The target is DK841_04195, a bacterial protein of the UPF0102 family. Its binding site spans a helix, which carries both charged and hydrophobic side chains, and a neighbouring strand whose backbone is open to hydrogen bonding.

Target sequence: MNNREFGNKGEDLACEYLLKNGYEIVARNVHFSKLCEIDIIAKQKGKYIFIEVKTRKTNAFGTPMEAITAKKYQNIKTGVLSYVTEHKIKNFQIDAIGITIQPKLTIEHLRNI

Starting nanobody (VHH): EVQLVESGGGLVQPGGSLTLSCAASGFTVSTNLMAWYRQAPGKKRELVAYIFTTGSTLYMDSVKGRFTISRDNAKNSVYLQMNSLRAEDTAVYYCAKIDLDPGPGIVNIEYYWGQGTLVTVSS

The two are predicted to dock like this:
């Protein structure tokens, strides 16, 4: 399984988690520009949630959340701000979901990063 | 009450095939994340495959191309078709229901397990 296929399965797991926790999935793999893509746009109680997903086979070198660099976050934030302005979205937040597959499934959901 | 009953294990020669079944009760298979795990003697229990509510699947590299996870919603059952079996596939196989709704932070994922069914691959 290559890294792209593995990452896509991680996004599927994130969507399963979100659906079970009362989120509606609005869109996946949304390109804001050549600079930035957001993995999932979800909605909960009228609020839009922009979600970056990181998946690892194991946590051997730290949690999946430690892989989000300050530069990556700033690119996501910039893209999200442009998107919400264009689509007139007033109530939103940015989340991150970290997924570890082995030895057991672990999901870390960091809200409003 | 959540119950998972595995069956179909047995002794098979290398290169052979076997179909495992997991009969579920107390919940609906098609609306839950289901998995097969296995545990070889002296080893930790390891993931074999997931089947998602959408019907999409994920396989570990060790079994990809040889094993197929599936479900039958009318029978509320999950299956594992195992082809081209190898000695290293010898293990107790467990069906699992995985609850994904516990909430924020490190998610408290709860597993419900069956009793297991033994697969022995030997000459």
């Amino acid at each position: 399984m290559n890294n792209r296929e593995f990452g896509n399965k991680g996004e599927d797991l994130a969507c399963e988690y979100l659906l079970k926790n009362g989120y509606e999935i609005v869109a996946r793999n949304v390109h804001f520009s050549k600079l930035c893509e957001i993995d999932i746009i979800a909605k909960q109680k009228g609020k839009y949630i922009f979600i970056e997903v990181k998946t690892r086979k194991t946590n051997a070198f730290g949690t999946p959340m430690e892989a989000i660099t300050a530069k990556k976050y700033q690119n996501i934030k910039t893209g999200v701000l442009s998107y919400v302005t264009e689509h007139k979205i007033k109530n939103f937040q940015i989340d991150a979901i970290g997924i570890t597959i082995q030895p057991k499934l672990t999901i870390e959901h960091l809200r409003n990063i | 009450e959540v119950q998972l009953v595995e069956s179909g294990g047995g002794l098979v020669q290398p290169g052979g095939s076997l179909t495992l079944s997991c009969a579920a009760s107390g919940f609906t298979v098609s609306t839950n994340l289901m998995a097969w795990y296995r545990q070889a003697p002296g080893k930790k229990r390891e993931l074999v495959a997931y089947i998602f509510t959408t019907g999409s699947t994920l396989y570990m590299d060790s079994v990809k191309g040889r094993f197929t996870i599936s479900r039958d919603n009318a029978k509320n059952s999950v299956y594992l078709q195992m082809n081209s079996l190898r000695a290293e596939d010898t293990a107790v196989y467990y069906c699992a229901k995985i609850d994904l709704d516990p909430g924020p932070g490190i998610v408290n994922i709860e597993y419900y397990w069956g009793q297991g069914t033994l697969v022995t691959v030997s000459s």

All structures and binding changes here come from computation on predicted interfaces, not from measurement. Residues are numbered sequentially along each chain, not by an antibody scheme.

At the start, the binder's CDR2 loop lies against the target helix from K9 to E16, while CDR1 reaches target K20. CDR3 touches the helix too, and pairs with the strand backbone at target I107 and H109.

## Candidate 1: L100Y/I106F

L100Y/I106F, both in CDR3, seems to help predicted binding and becomes the running best. Binder Y100 keeps leucine's contacts with target Y17 and K20 but leaves E16, while F106 rests on target E108 as isoleucine did. Elsewhere, binder Y50 picks up target I101, and T31 loses its hydrogen bond to target K20. These trades do not clearly explain the gain.

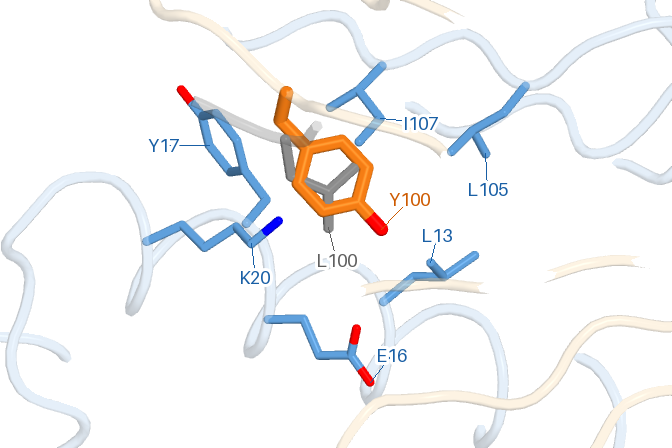
L100Y, with the old side chain in gray, the new one in orange, and target residues including E16, Y17 and K20 in blue. Here and below, any dashes link polar atoms that lie close in one sampled model; some don't hold up in repeat predictions, and the text doesn't count them.

## Candidate 2: Y50F/G105L

Y50F/G105L is expected to leave affinity about the same, so neither swap is kept. In CDR3, the new leucine reaches target E108 and L110 and preserves the backbone pairing with H109. In CDR2, removing the tyrosine hydroxyl costs a hydrogen bond to the backbone of target I101. A gain and a loss may be cancelling.

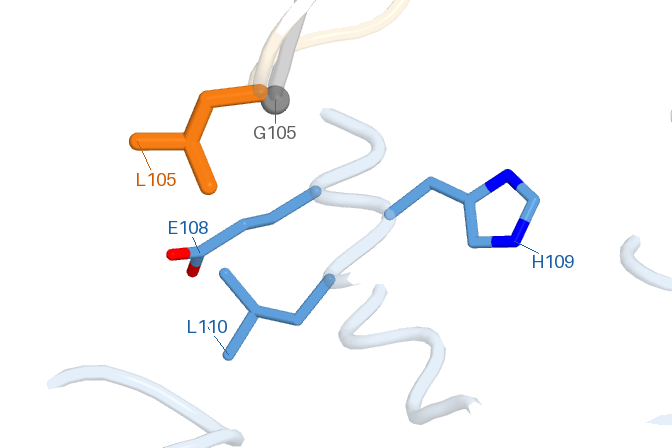
G105L beside target E108, H109 and L110.

## Candidate 3: T54S/Y100L

With T54S/Y100L, the modelled binder grips the target about as well, and the running best stands. Binder T54 only grazed target E16, so serine has little to lose. Leucine at 100 trades target K20 for E16, I107 and a backbone hydrogen bond to N21, suggesting that tyrosine is not essential here.

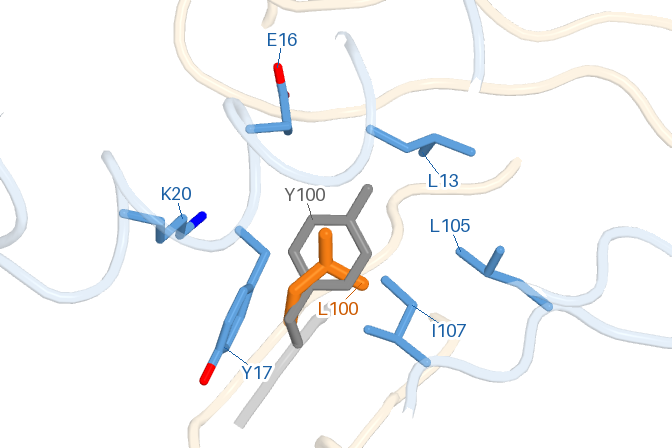
Y100L among target E16, Y17, K20 and I107.

## Candidate 4: T31L/V107F

The predicted consequence of T31L/V107F is a large loss, and both swaps are dropped. No reliable bound structure emerges, so there are no new contacts to read. Binder V107 sat against target Y17 and I107 while pairing with the strand, and a phenyl ring may not fit there. The CDR1 swap near target K20 could also contribute.

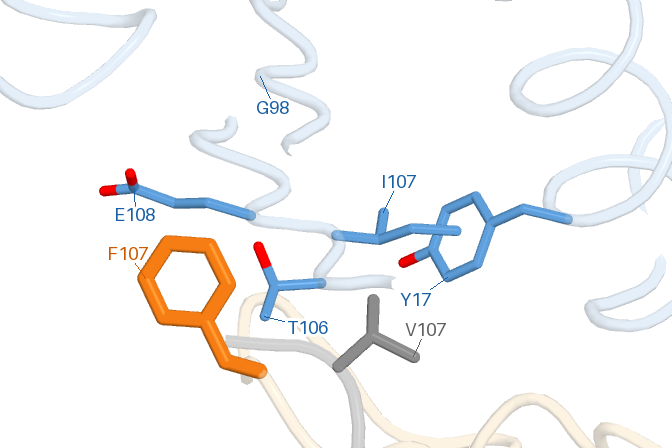
V107F with target Y17, T106, I107 and E108.

## Candidate 5: L33D/Y100L

L33D/Y100L seems to hurt computed binding badly and is set aside. Leucine at 100 was tolerated in candidate 3, so suspicion falls on the CDR1 aspartate. It puts a negative charge where L33 lay near target L13, E16 and L105, and may repel the glutamate. Consistent with that, binder T53 loses both hydrogen bonds to target E16.

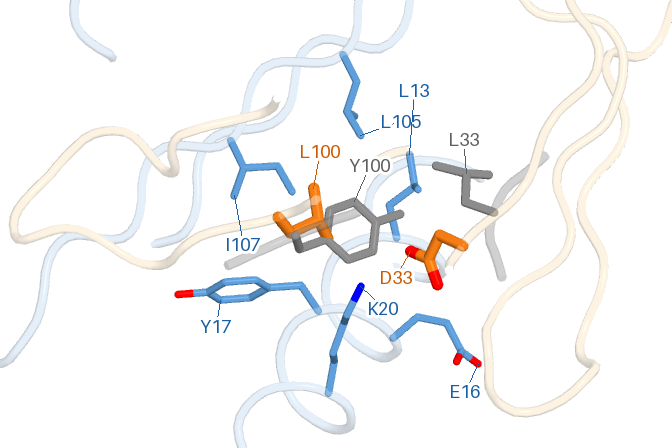
L33D/Y100L with target L13, E16, Y17, K20 and I107.

## Candidate 6: Y100F/G105I

Y100F/G105I is expected to raise affinity, and both swaps join the running best. Binder F100 bridges helix and strand, touching target E16, Y17, L105 and I107, while its backbone bonds to N21. Binder I105 keeps the pairing with target H109 and adds packing against E108 and L110, which glycine could not offer. Its branched side chain also suits a strand-like backbone. Either swap, or both, could supply the gain.

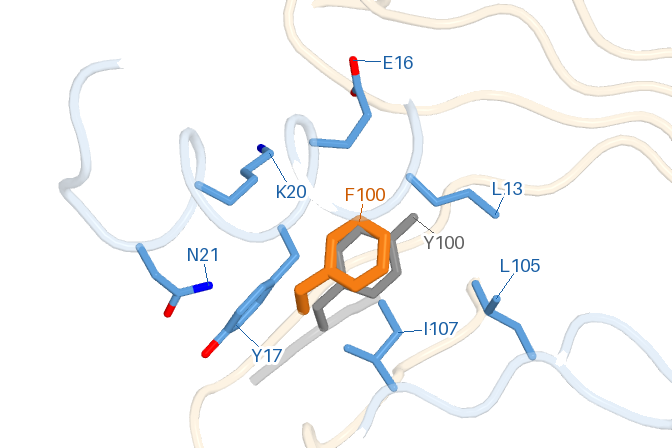
Y100F among target E16, Y17, N21, L105 and I107.

## Candidate 7: T54K/V107I

With T54K/V107I, the predicted grip is about the same, so the pair is not carried forward. Binder K54 forms a salt bridge with target D12 but also approaches the positive R28, which may offset it. Isoleucine at binder 107 retains valine's contacts and adds target H109, so one extra carbon appears to fit.

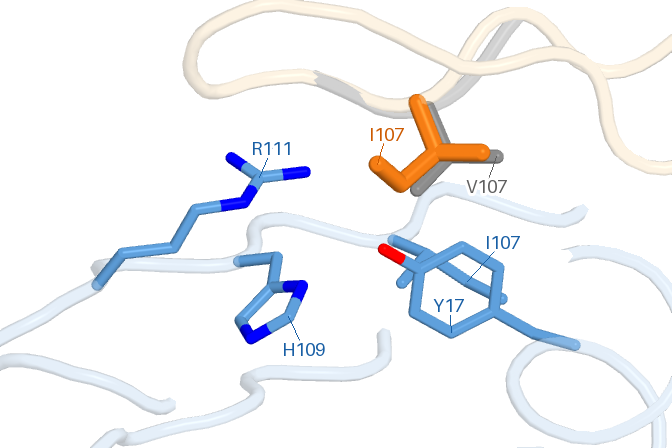
V107I beside target Y17, I107 and H109.

## Candidate 8: T57Y/F106W

T57Y/F106W makes no real difference to modelled binding, leaving the running best unchanged. Binder position 57 bonds to target K9 through its backbone, which tyrosine does just as threonine did. Binder W106 stays on target E108 and exchanges T106 for I107, with no evident benefit from the larger ring.

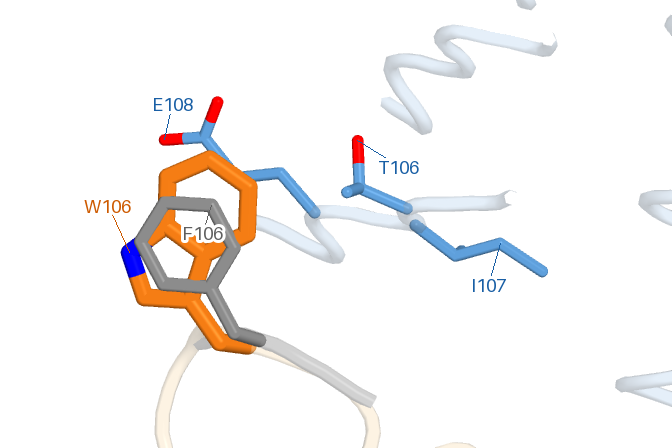
F106W against target T106, I107 and E108.

## Candidate 9: T54A/P104A

T54A/P104A seems not to matter for predicted binding and is not kept. Binder position 54 still only brushes target E16. The hydrogen bond from binder 104 to target R111 uses the backbone and survives, probably explaining why alanine can stand in for proline.

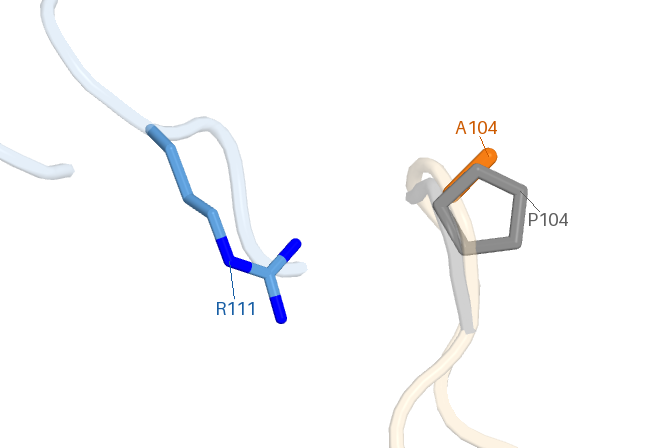
P104A next to target R111.

## Candidate 10: T53N/F106K

T53N/F106K is expected to lower affinity and is dropped. Binder T53 held target E16 with two hydrogen bonds, and asparagine keeps only the backbone one. Meanwhile, the flexible lysine gives up the ring's packing on target T106 and E108, and forms no salt bridge with that glutamate. Both losses may count.

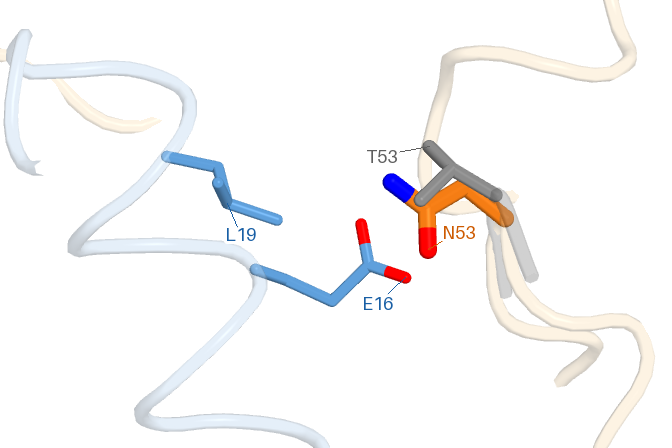
T53N near target E16 and L19.

## Candidate 11: F100A/P102T

With F100A/P102T, the binder is predicted to grip far worse, so the running best holds. Alanine keeps the backbone bond to target N21 but loses the packing on E16, Y17, L105 and I107. Binder T102 actually adds contacts with target Y17 and N21, making the space left at position 100 the likelier cause.

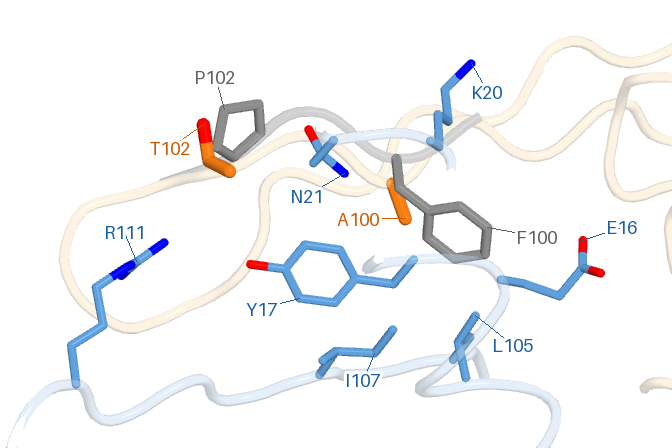
F100A/P102T with target E16, Y17, N21, L105 and I107.

## Candidate 12: N32W/I109L

For N32W/I109L, the computed result is a large loss, and neither swap survives. In CDR1, tryptophan replaces a hydrogen bond to target K20 with simple packing. In CDR3, leucine keeps target L105 but lets go of T106 and I107, and binder F100 also slips off target L105. The lost polar bond, the altered branching or both could be responsible.

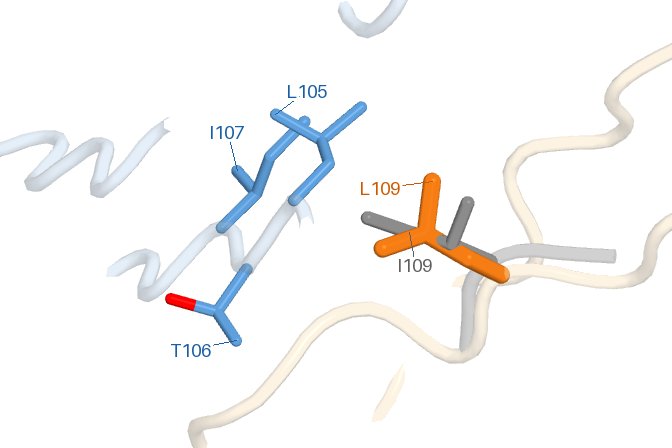
I109L along target L105, T106 and I107.

## Candidate 13: T53N/T54N

T53N/T54N seems to hurt modelled binding and is left behind. As in candidate 10, binder N53 lacks threonine's side-chain hydrogen bond to target E16, while N54 only skims target D12 and E16. Since position 54 has tolerated other swaps, that missing bond is the leading explanation, though binder F100 also loses its bond to target N21.

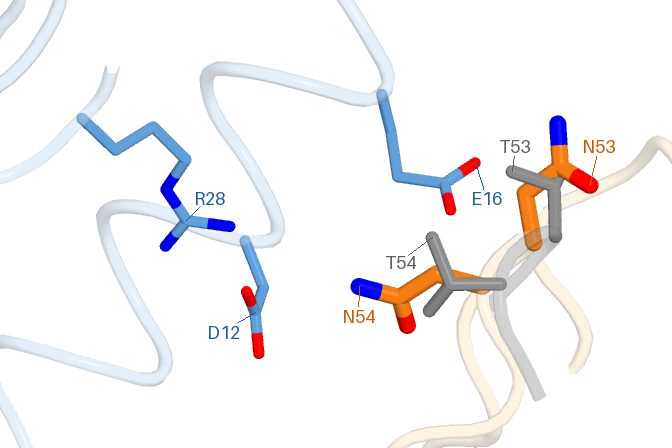
T53N/T54N near target D12, E16 and R28.

## Candidate 14: F100W/Y111W

F100W/Y111W is expected to lower affinity sharply and is discarded. Both CDR3 tryptophans add packing, W100 on target K20 and W111 on target K104 and L105, but the backbone bond to target N21 disappears. The bulky rings may strain the loop, although the contacts alone do not explain so large a drop.

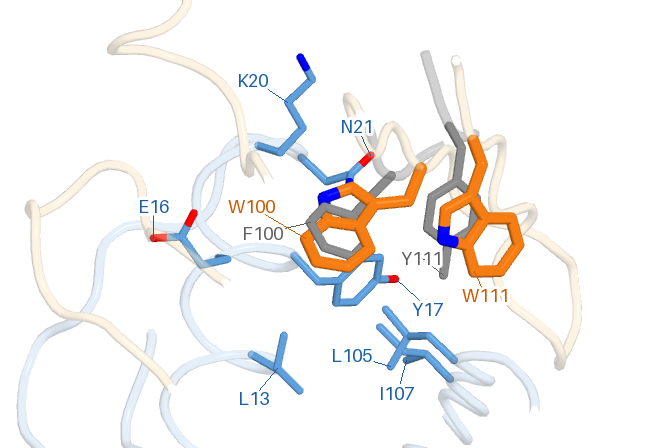
F100W/Y111W with target Y17, K20, N21 and L105.

## Candidate 15: S56M/G103E

With S56M/G103E, the computed grip is far worse, and the running best stays. Binder M56 makes only glancing contact with target K9 and D12, and E103 keeps the backbone bond to target R111. Binder F106 loses target T106, a small change for such a result. Perhaps CDR3 needs glycine's flexibility at 103, but the contacts cannot settle it.

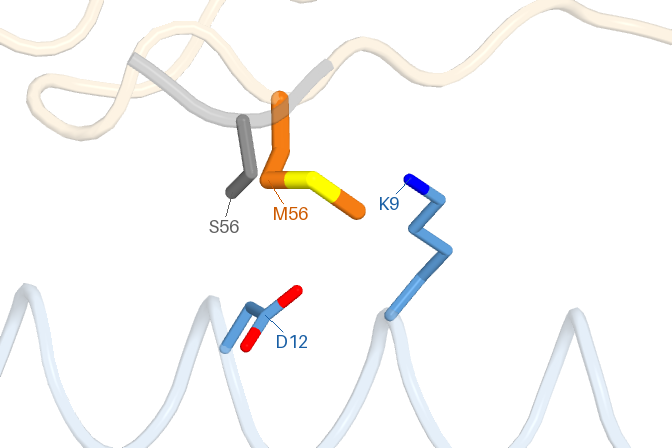
S56M near target K9 and D12.

## Candidate 16: S56N/F100L

The predicted consequence of S56N/F100L is a gain, and both swaps are kept. Serine scarcely reached target D12, whereas the longer asparagine hydrogen-bonds to it. Binder L100 gives up target L105 but holds E16, Y17, I107 and the backbone bond to N21, and binder L33 now settles against target E16. The new hydrogen bond is a plausible contributor, though neither swap is tested alone.

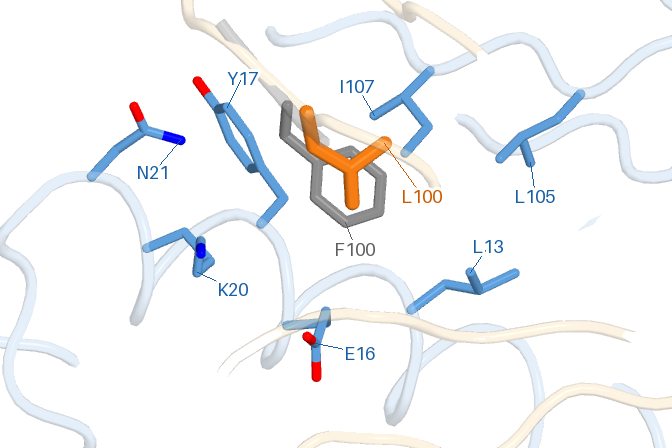
F100L among target E16, Y17, N21, L105 and I107.

## What this target wants

The best design overall is candidate 16, which differs from the start by S56N/G105I/I106F. Its predicted binding is far better than the start's, with moderate confidence in the modelled interface.

Final sequence: EVQLVESGGGLVQPGGSLTLSCAASGFTVSTNLMAWYRQAPGKKRELVAYIFTTGNTLYMDSVKGRFTISRDNAKNSVYLQMNSLRAEDTAVYYCAKIDLDPGPIFVNIEYYWGQGTLVTVSS

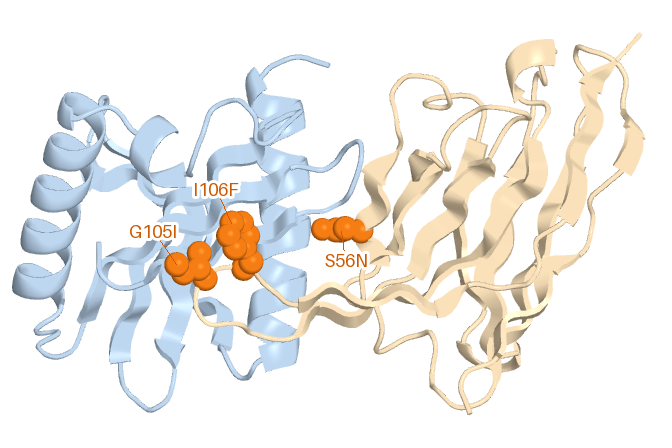
The whole final complex, with the target in pale blue, the binder in pale orange and the side chains that differ from the start as orange spheres.

Along the target strand, the predictions favor a CDR3 that pairs backbone to backbone through binder positions 105 and 107 and covers the surface with hydrophobic side chains. Here those are the binder's branched I105, V107 and I109 and its aromatic F106. Between strand and helix, binder position 100 suits a substantial hydrophobic residue such as leucine or phenylalanine.

On the helix, they favor neutral hydrogen-bond partners for the charged residues: binder T53 for target E16, N56 for target D12 and N32 for target K20. Binder F52 and L58, never varied, supply packing alongside them, while binder positions 54, 57 and 104 appear forgiving.

Because the swaps come in pairs, the warnings are inferences. In the binder, the predictions argue against a negative charge at 33, asparagine at 53, alanine at 100 and a large ring at 107. They also suggest caution with tryptophan at 32, 100 or 111, leucine at 109, and replacing the glycine at 103.